Scientist: This site on a nucleotidyltransferase domain-containing protein from Planctomycetota mixes exposed hydrophobic side chains with acidic ones. How does a nanobody cover the greasy parts without leaving buried charges unpaired?

The target sequence is: MVSFDKSVLNKCKAAVKEIVPEAEIYLFGSRARGEAQEFSDYDILIIVDQNADLKLSEKILDQIYPIELETEAMISFVVQNRKEWESPLSRAMPFHKNIKREGIRI

The starting nanobody is: QVQLQESGGGLVQPGGSLRLSCAASGSIFGIRNMGWYRQAPGKQREPVAISRVTGRTKYAEPVKGRFTISRDNAQNKVYLQMNSLKPEDTAVYYCWLTLLFRLEKSWGQGTQVTVSS

The two are predicted to dock like this:
């Protein structure tokens, strides 16, 4: 059973890769779990090898916003630095464990 | 640390109107989507209306044509104009929003709407 539109995900992947070609990208949340409803967001985790600062997030948002306009999808994303994401502290957190359990690499 | 305060609920007769308001305060940098959910007695919380950051709106089927969502981005408020109210609209109405670079919705405490003779 498909709980997400692959076209939306492909557009998101292309948009992110335009800014950060090496980004590792996951769908998670209700759409990844097959539990999405009509008003559910696309929840996207973006892992990068550079500093995950506000400037980078704003650049990615500039590429995501047109997709929201075109598709009417609601897209939420968070950017994480790979080193911090893979740290022992992060690996112990519920969010990290949830991504490992339910995340879909796109 | 976002705080949402709903107001405007109350008791109204069938066919009547109410206007709900929701004010956001606290750490509200970068508000994106805002909207309303409702929860009737014995039922799960369900969506009512969304005002997207893109300017587009969406309504749940039972309220289409009767409810109108609007927002004031300068004052960080969202409104729900409810017309032609029916007994089945009786519920606690919850305001919500999402923030830029945050995944979880922030929720208000709710305001009771009761449509009864």
């Amino acid at each position: 059973m498909v709980s997400f539109d692959k076209s939306v995900l492909n557009k998101c992947k292309a948009a992110v890769k335009e800014i950060v070609p090496e980004a590792e990208i996951y769908l998670f949340g209700s759409r990844a779990r097959g539990e999405a409803q009509e008003f559910s967001d696309y929840d996207i985790l973006i892992i990068v090898d550079q500093n995950a600062d506000l400037k980078l997030s704003e650049k990615i948002l500039d590429q995501i916003y047109p997709i929201e306009l075109e598709t009417e999808a609601m897209i939420s994303f968070v950017v994480q630095n790979r080193k911090e994401w893979e740290s022992p502290l992060s690996r112990a957190m519920p969010f990290h464990k949830n991504i490992k359990r339910e995340g879909i690499r796109i | 640390q976002v705080q949402l305060q709903e107001s405007g609920g109350g008791l109204v007769q069938p066919g009547g109107s109410l206007r709900l308001s929701c004010a956001a305060s606290g750490s509200i940098f970068g508000i994106r989507n805002m909207g309303w959910y409702r929860q009737a007695p014995g039922k799960q919380r369900e969506p009512v209306a969304i005002s997207r950051v893109t300017g587009r709106t969406k309504y749940a089927e039972p309220v289409k044509g009767r409810f109108t969502i609007s927002r004031d981005n300068a004052q960080n408020k969202v409104y729900l104009q409810m017309n032609s109210l029916k007994p089945e609209d009786t519920a606690v109405y919850y305001c919500w929003l999402t923030l830029l670079f945050r995944l979880e919705k922030s929720w208000g405490q709710g305001t009771q709407v009761t449509v009864s003779s």

Colleague: That depends on the shape and chemistry at each position. Every structure and binding effect here is computed, and none is an experimental measurement. Numbering runs sequentially along each chain, without an antibody scheme.

Scientist: The first step is K58E+L103V. What do those positions touch?

Colleague: The binder's Lys58, in CDR2, lies against target Phe39 and forms a salt bridge with Glu38. Its Leu103, in CDR3, covers target Phe28, Ser76, Phe77, Val78 and Phe95. The pair scores level with the start, which remains the current lead. The salt bridge and Phe95 contact disappear, so both may be dispensable here, unless the mutations offset each other.

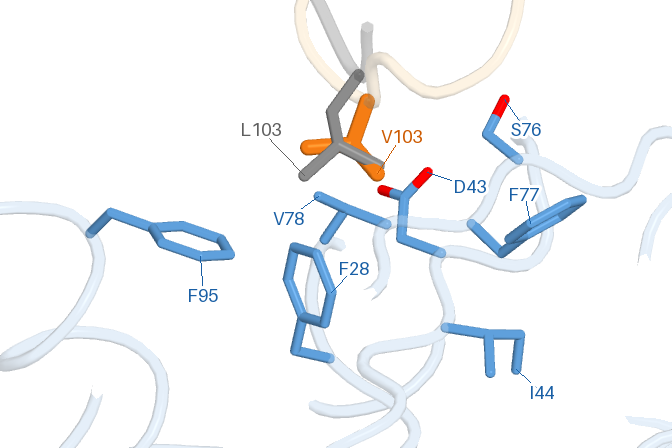
L103V near target Phe28, Phe77, Val78 and Phe95, with the old side chain gray, the new one orange and target residues blue. Throughout, dashed lines are the polar contacts of just the one model drawn; some don't hold up in repeat predictions, and the text doesn't count them.

Scientist: What about R52M+T98S?

Colleague: In CDR2, Arg52 hydrogen-bonds to the backbone of target Glu72, while Thr98 in CDR3 has no steady contact. This design is predicted to bind far more tightly and becomes the current lead. Met52 rests on target Glu72 and Met74, and binder Lys58 trades target Glu38 for Glu72, bonding to its backbone. Ser98 has no steady contact either. Added hydrophobic packing is a plausible cause, but neither mutation is tested alone.

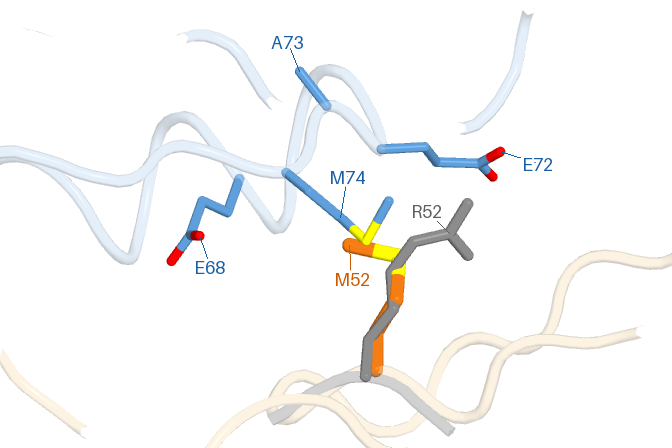
R52M beside target Glu68, Glu72, Ala73 and Met74.

Scientist: How does L100W fare?

Colleague: Leu100 in CDR3 touches Leu61 on a target helix. Tryptophan underperforms in silico, although it also reaches target Tyr65, and binder Arg32 gains polar contacts with target Asp41, Ile75 and Ser76. The contacts do not explain the loss.

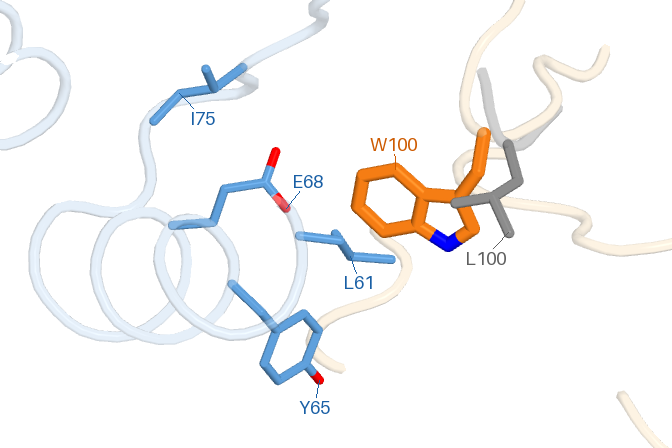
L100W with target Leu61, Tyr65, Glu68 and Ile75.

Scientist: And R32P+R56N?

Colleague: Arg32 in CDR1 forms a salt bridge with target Glu68. Arg56 in CDR2 forms one with target Glu72 and bonds to the Leu69 backbone. The calculation strongly disfavors the pair and yields no reliable placement. Removing two positive charges from an acidic site probably hurts, and proline may distort the loop.

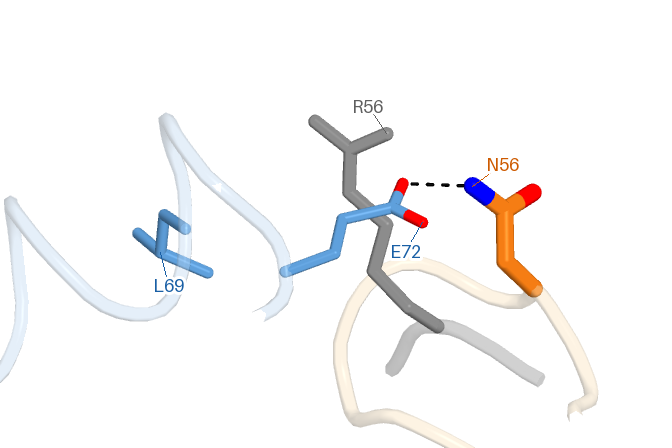
R56N near target Leu69 and Glu72.

Scientist: What happens with K58L+Y59V?

Colleague: Lys58 now touches target Phe39 and Glu72, with that backbone hydrogen bond, and its neighbor Tyr59 grazes Phe39. The variant scores far below the current lead, and its binding geometry is uncertain. Leucine's side chain cannot donate the bond, though either mutation could contribute.

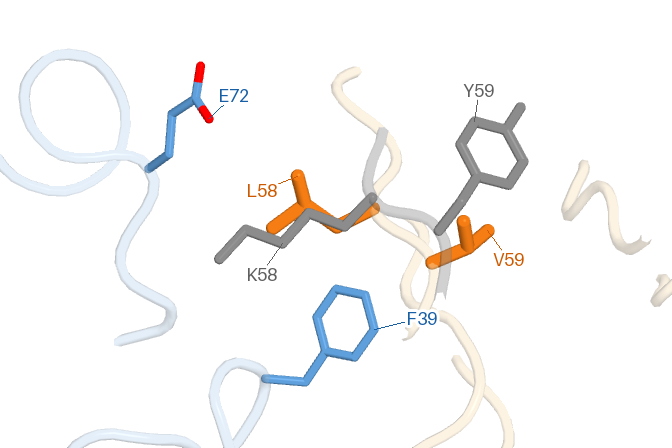
K58L+Y59V with target Phe39 and Glu72.

Scientist: Suppose the step is K58N+L103R.

Colleague: Lys58 spans target Phe39 and Glu72, while Leu103 sits on the patch around target Phe77. Predicted binding is much worse, with no dependable arrangement of the complex. Asparagine may be too short, and arginine brings charge to a largely nonpolar patch, but their effects cannot be separated.

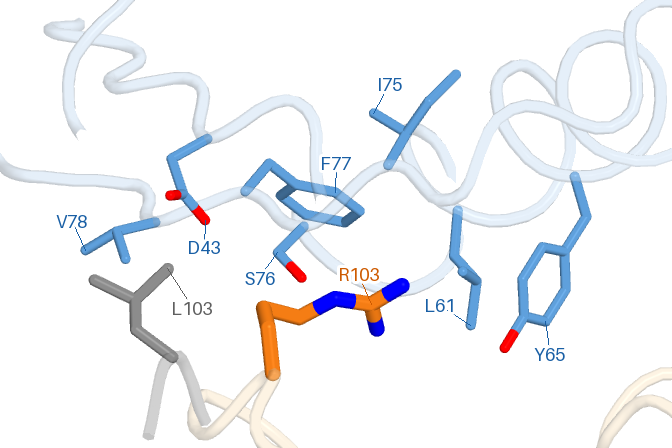
L103R with target residues including Asp43, Ser76, Phe77 and Val78.

Scientist: What does F101T do?

Colleague: Phe101 in CDR3 lies across the target's helical Leu54, Ser57, Glu58 and Leu61, plus strand residue Phe77. The mutant is predicted to bind more weakly. Threonine only brushes target Ser57, Phe77 and Val78, suggesting it is too small to fill the space between helix and strand.

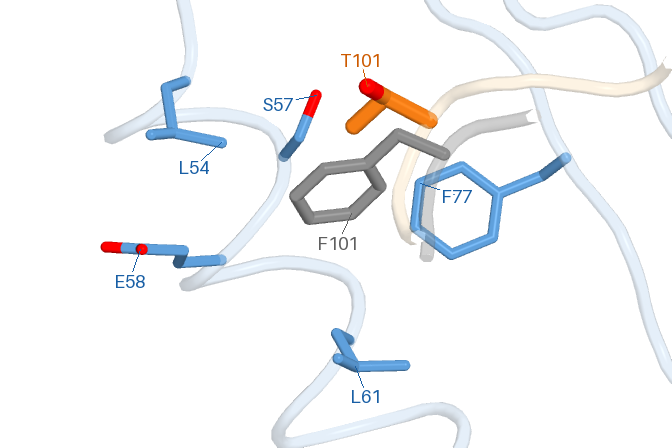
F101T among target Leu54, Ser57, Glu58, Leu61 and Phe77.

Scientist: And L103E?

Colleague: Leu103 contacts target Phe28, Phe95 and the strand from Ser76 to Val78. Glutamate scores below the current lead. Only the Phe95 contact survives, probably because a carboxylate is costly to strip of water against these nonpolar groups.

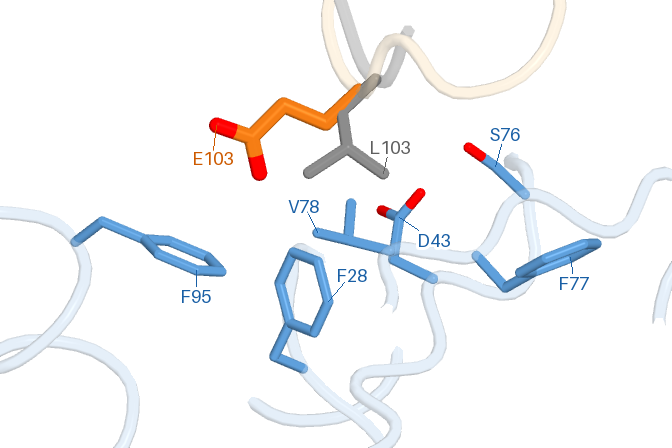
L103E near target Phe28, Asp43, Phe77, Val78 and Phe95.

Scientist: How about Y59F+F101H?

Colleague: Tyr59 skims target Phe39, and Phe101 links the target helix to Phe77. The pair is disfavored by the calculation. Phe59 keeps the same faint contact, whereas His101 retains just target Leu54 and Ser57. The smaller, more polar ring is the likelier cause, in line with F101T, though Y59F is not isolated.

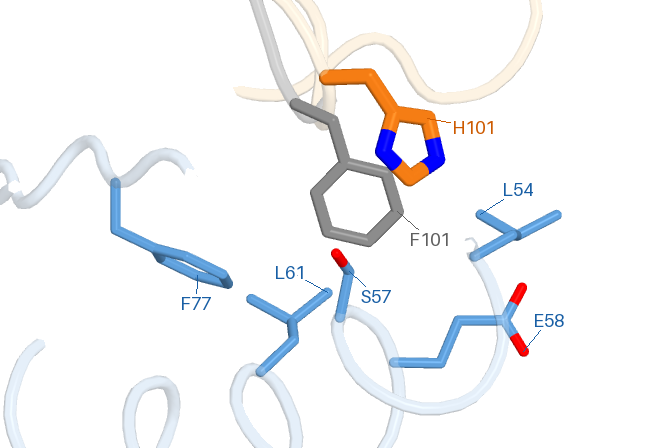
F101H with target Leu54, Ser57, Glu58, Leu61 and Phe77.

Scientist: Where does K58A land?

Colleague: Lys58 leans on target Phe39 and bonds to the Glu72 backbone. With alanine, the nanobody is predicted to bind far more weakly and cannot be placed with confidence. This single mutation shows that the current lead depends on the lysine, presumably for both reach and hydrogen bonding.

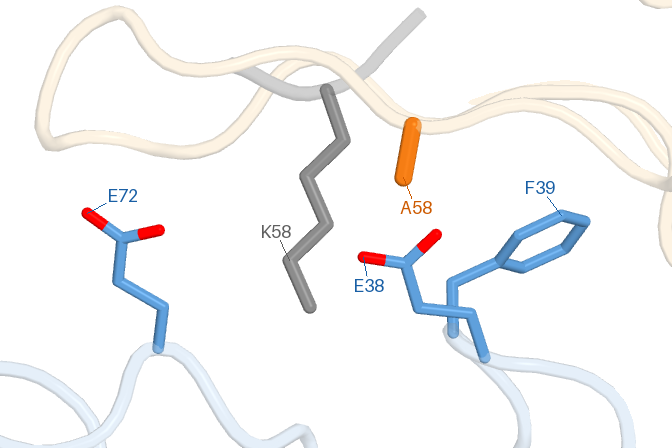
K58A beside target Glu38, Phe39 and Glu72.

Scientist: What comes of N33Q+Y59L?

Colleague: Asn33 in CDR1 touches target Met74, and Tyr59 has its glancing contact with target Phe39. This step underperforms badly in silico, leaving no trustworthy contacts to read. Glutamine might crowd the interface, or the ring at binder position 59 might support the nanobody itself. Both are guesses.

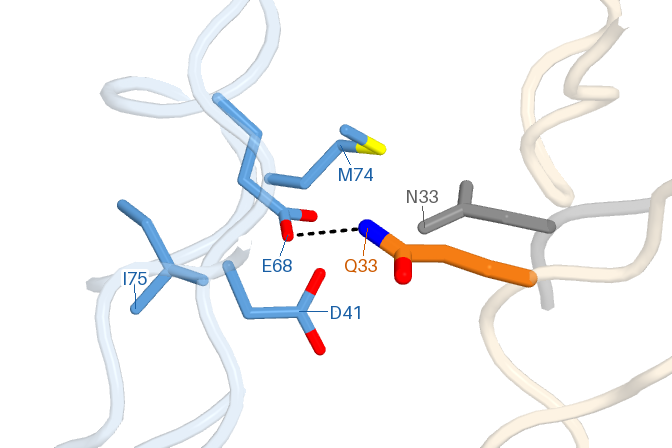
N33Q near target Asp41, Glu68, Met74 and Ile75.

Scientist: And K58T?

Colleague: The lysine stretches across target Phe39 to Glu72. Threonine scores far below it, with the docking unresolved. A hydroxyl can donate a hydrogen bond, but on so short a side chain it probably cannot reach the same backbone.

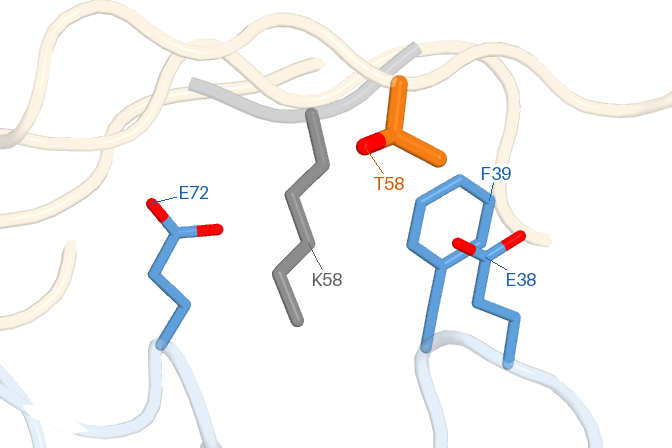
K58T with target Glu38, Phe39 and Glu72.

Scientist: What about L103I?

Colleague: Leu103 occupies the patch made by target Phe28, Ser76, Phe77, Val78 and Phe95. Isoleucine is predicted to bind better, so it joins R52M+T98S in the current lead. It exchanges target Phe95 for Asp43 and keeps the rest. Branching nearer the backbone may fit this strand surface more closely while preserving hydrophobic character.

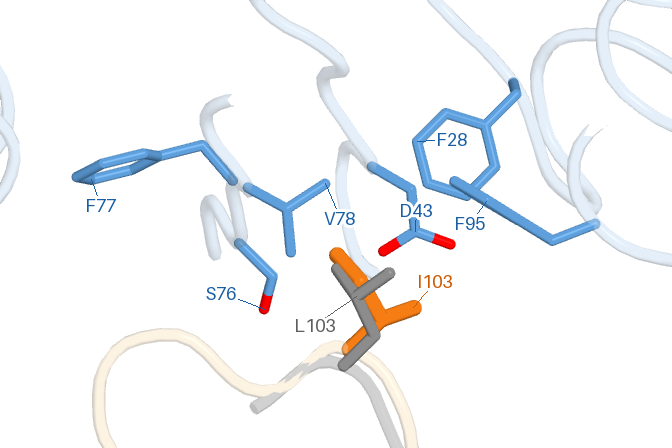
L103I among target Phe28, Asp43, Ser76, Phe77, Val78 and Phe95.

Scientist: How does K58L do on its own?

Colleague: Lys58 still engages target Phe39 and Glu72. The calculation heavily disfavors leucine. It keeps the Phe39 contact but loses Glu72 altogether, so hydrophobic packing alone seems insufficient.

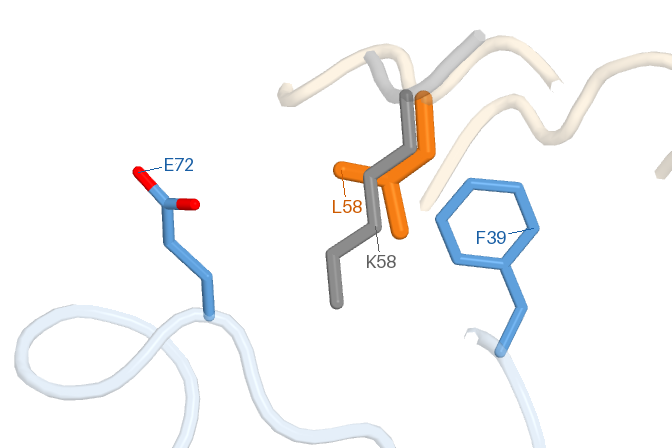
K58L beside target Phe39 and Glu72.

Scientist: And K58D?

Colleague: This replaces the same lysine, with its bond to the target Glu72 backbone. Binding is predicted to be much weaker, and no credible pose emerges. Aspartate cannot donate that bond and may be repelled by nearby glutamates. The tolerated K58E+L103V also puts an acid here, but in the starting design, where the lysine does not make this bond.

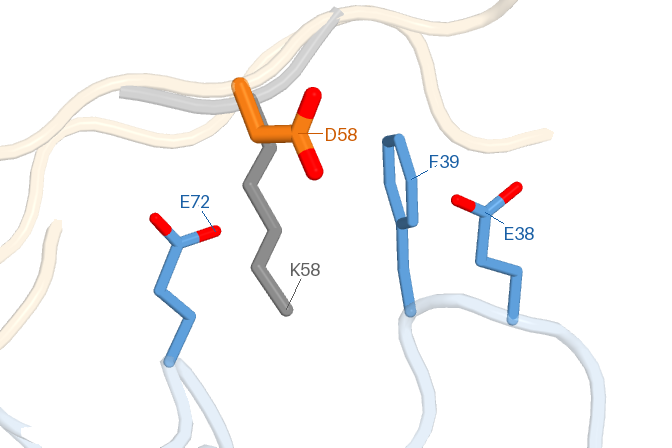
K58D laid onto the earlier design's pose, near target Glu38, Phe39 and Glu72.

Scientist: What does R32M+T54F give?

Colleague: Arg32 pairs with target Glu68, and the binder's Thr54, in CDR2, nestles against target Tyr65, Glu68 and Leu69. The variant scores far below the current lead, and its placement is unreliable. A lost salt bridge or an oversized ring could be responsible. Both steps that remove Arg32 fare poorly, but each includes another mutation.

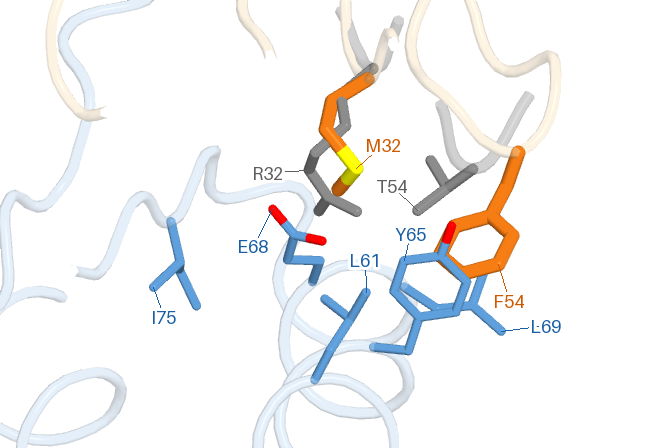
R32M+T54F with target Leu61, Tyr65, Glu68, Leu69 and Ile75.

Scientist: How about K58F?

Colleague: Lys58 connects target Phe39 and Glu72. Phenylalanine underperforms by a wide margin in silico. It touches Phe39 alone and the nanobody shifts, which suggests that the link to Glu72 helps set the orientation.

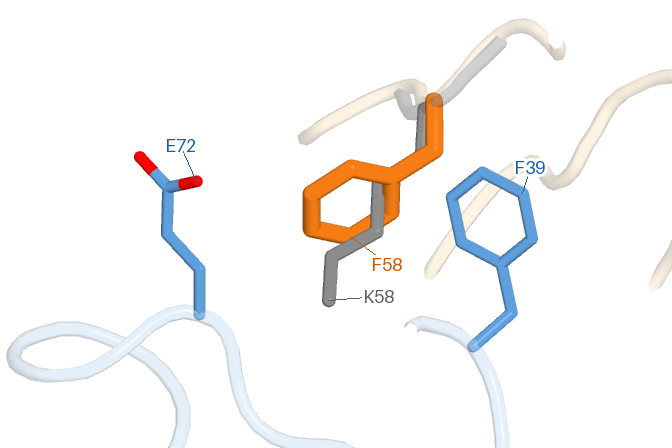
K58F near target Phe39 and Glu72.

Scientist: What happens with R56K?

Colleague: In the current lead, Arg56 lies against target Glu72 and forms a salt bridge with it. Predicted binding is essentially unchanged, so arginine stays. Lysine preserves the bridge and adds a hydrogen bond to the target Leu69 backbone. Either long cation appears to serve.

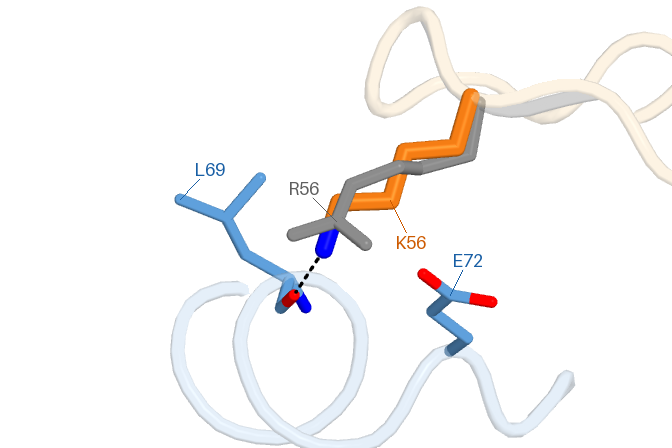
R56K beside target Leu69 and Glu72.

Scientist: And V53Y?

Colleague: Val53 in CDR2 makes only light contact with target Tyr65 and Glu68. Tyrosine outperforms it in silico and is carried forward. It lies along target Leu61, Tyr65 and Glu68 and hydrogen-bonds to Glu68. Binder Arg32 gains a salt bridge to target Asp41, a bond to the Ile75 backbone and contact with Ser76. Meanwhile, binder Asn33 loses target Met74, and binder Thr54 loses target Glu68 and Leu69. The ring probably fills spare room while its hydroxyl satisfies the acid. Similar Arg32 gains accompany L100W, so they do not guarantee a benefit.

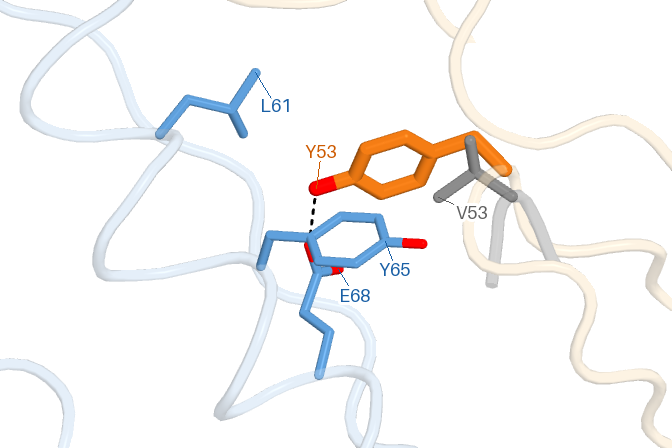
V53Y with target Leu61, Tyr65 and Glu68.

Scientist: Which design comes out best overall?

Colleague: The one carrying R52M+V53Y+T98S+L103I. It is predicted to bind far better than the start, and its interface is modelled with confidence.

Its sequence is: QVQLQESGGGLVQPGGSLRLSCAASGSIFGIRNMGWYRQAPGKQREPVAISMYTGRTKYAEPVKGRFTISRDNAQNKVYLQMNSLKPEDTAVYYCWLSLLFRIEKSWGQGTQVTVSS

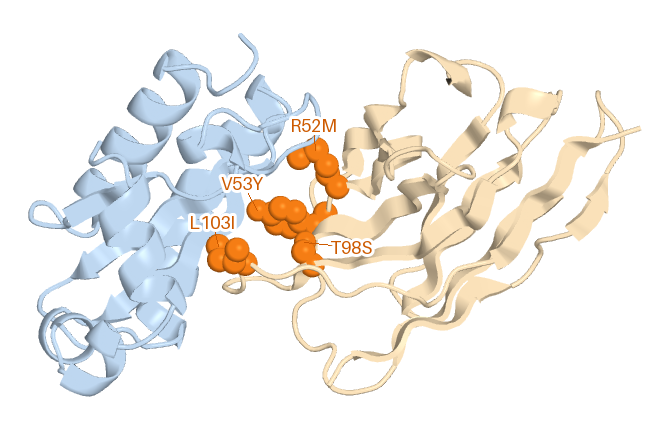
The whole final complex, with the target pale blue, the binder pale orange and side chains that differ from the start as orange spheres.

Scientist: So what does this target want from a binder?

Colleague: The predictions favor well-fitted hydrophobic groups bordered by long, positive side chains. In CDR3, that means a large nonpolar ring, Phe101, between the target helix and Phe77, with Leu100 on target Leu61 and Ile103 on the strand patch. In CDR2, they favor Tyr53, which both covers the helix and bonds to target Glu68. Met52, favored together with Ser98, joins binder Ile50 on target Met74, while binder Pro47 and Ile50 cover target Phe39.

Among the polar contacts, the clearest preference is for Lys58: once it bonds to the target Glu72 backbone, every replacement tried is strongly disfavored. Binder position 56 accepts arginine or lysine opposite that same glutamate. Arg32 pairs with target Asp41 and Glu68 and looks worth keeping, though its contribution is never isolated.

The calculations argue against charge at binder position 103, smaller polar residues at 101 and tryptophan at 100. They also advise caution with combinations that remove Arg32 or the aromatic ring at binder position 59.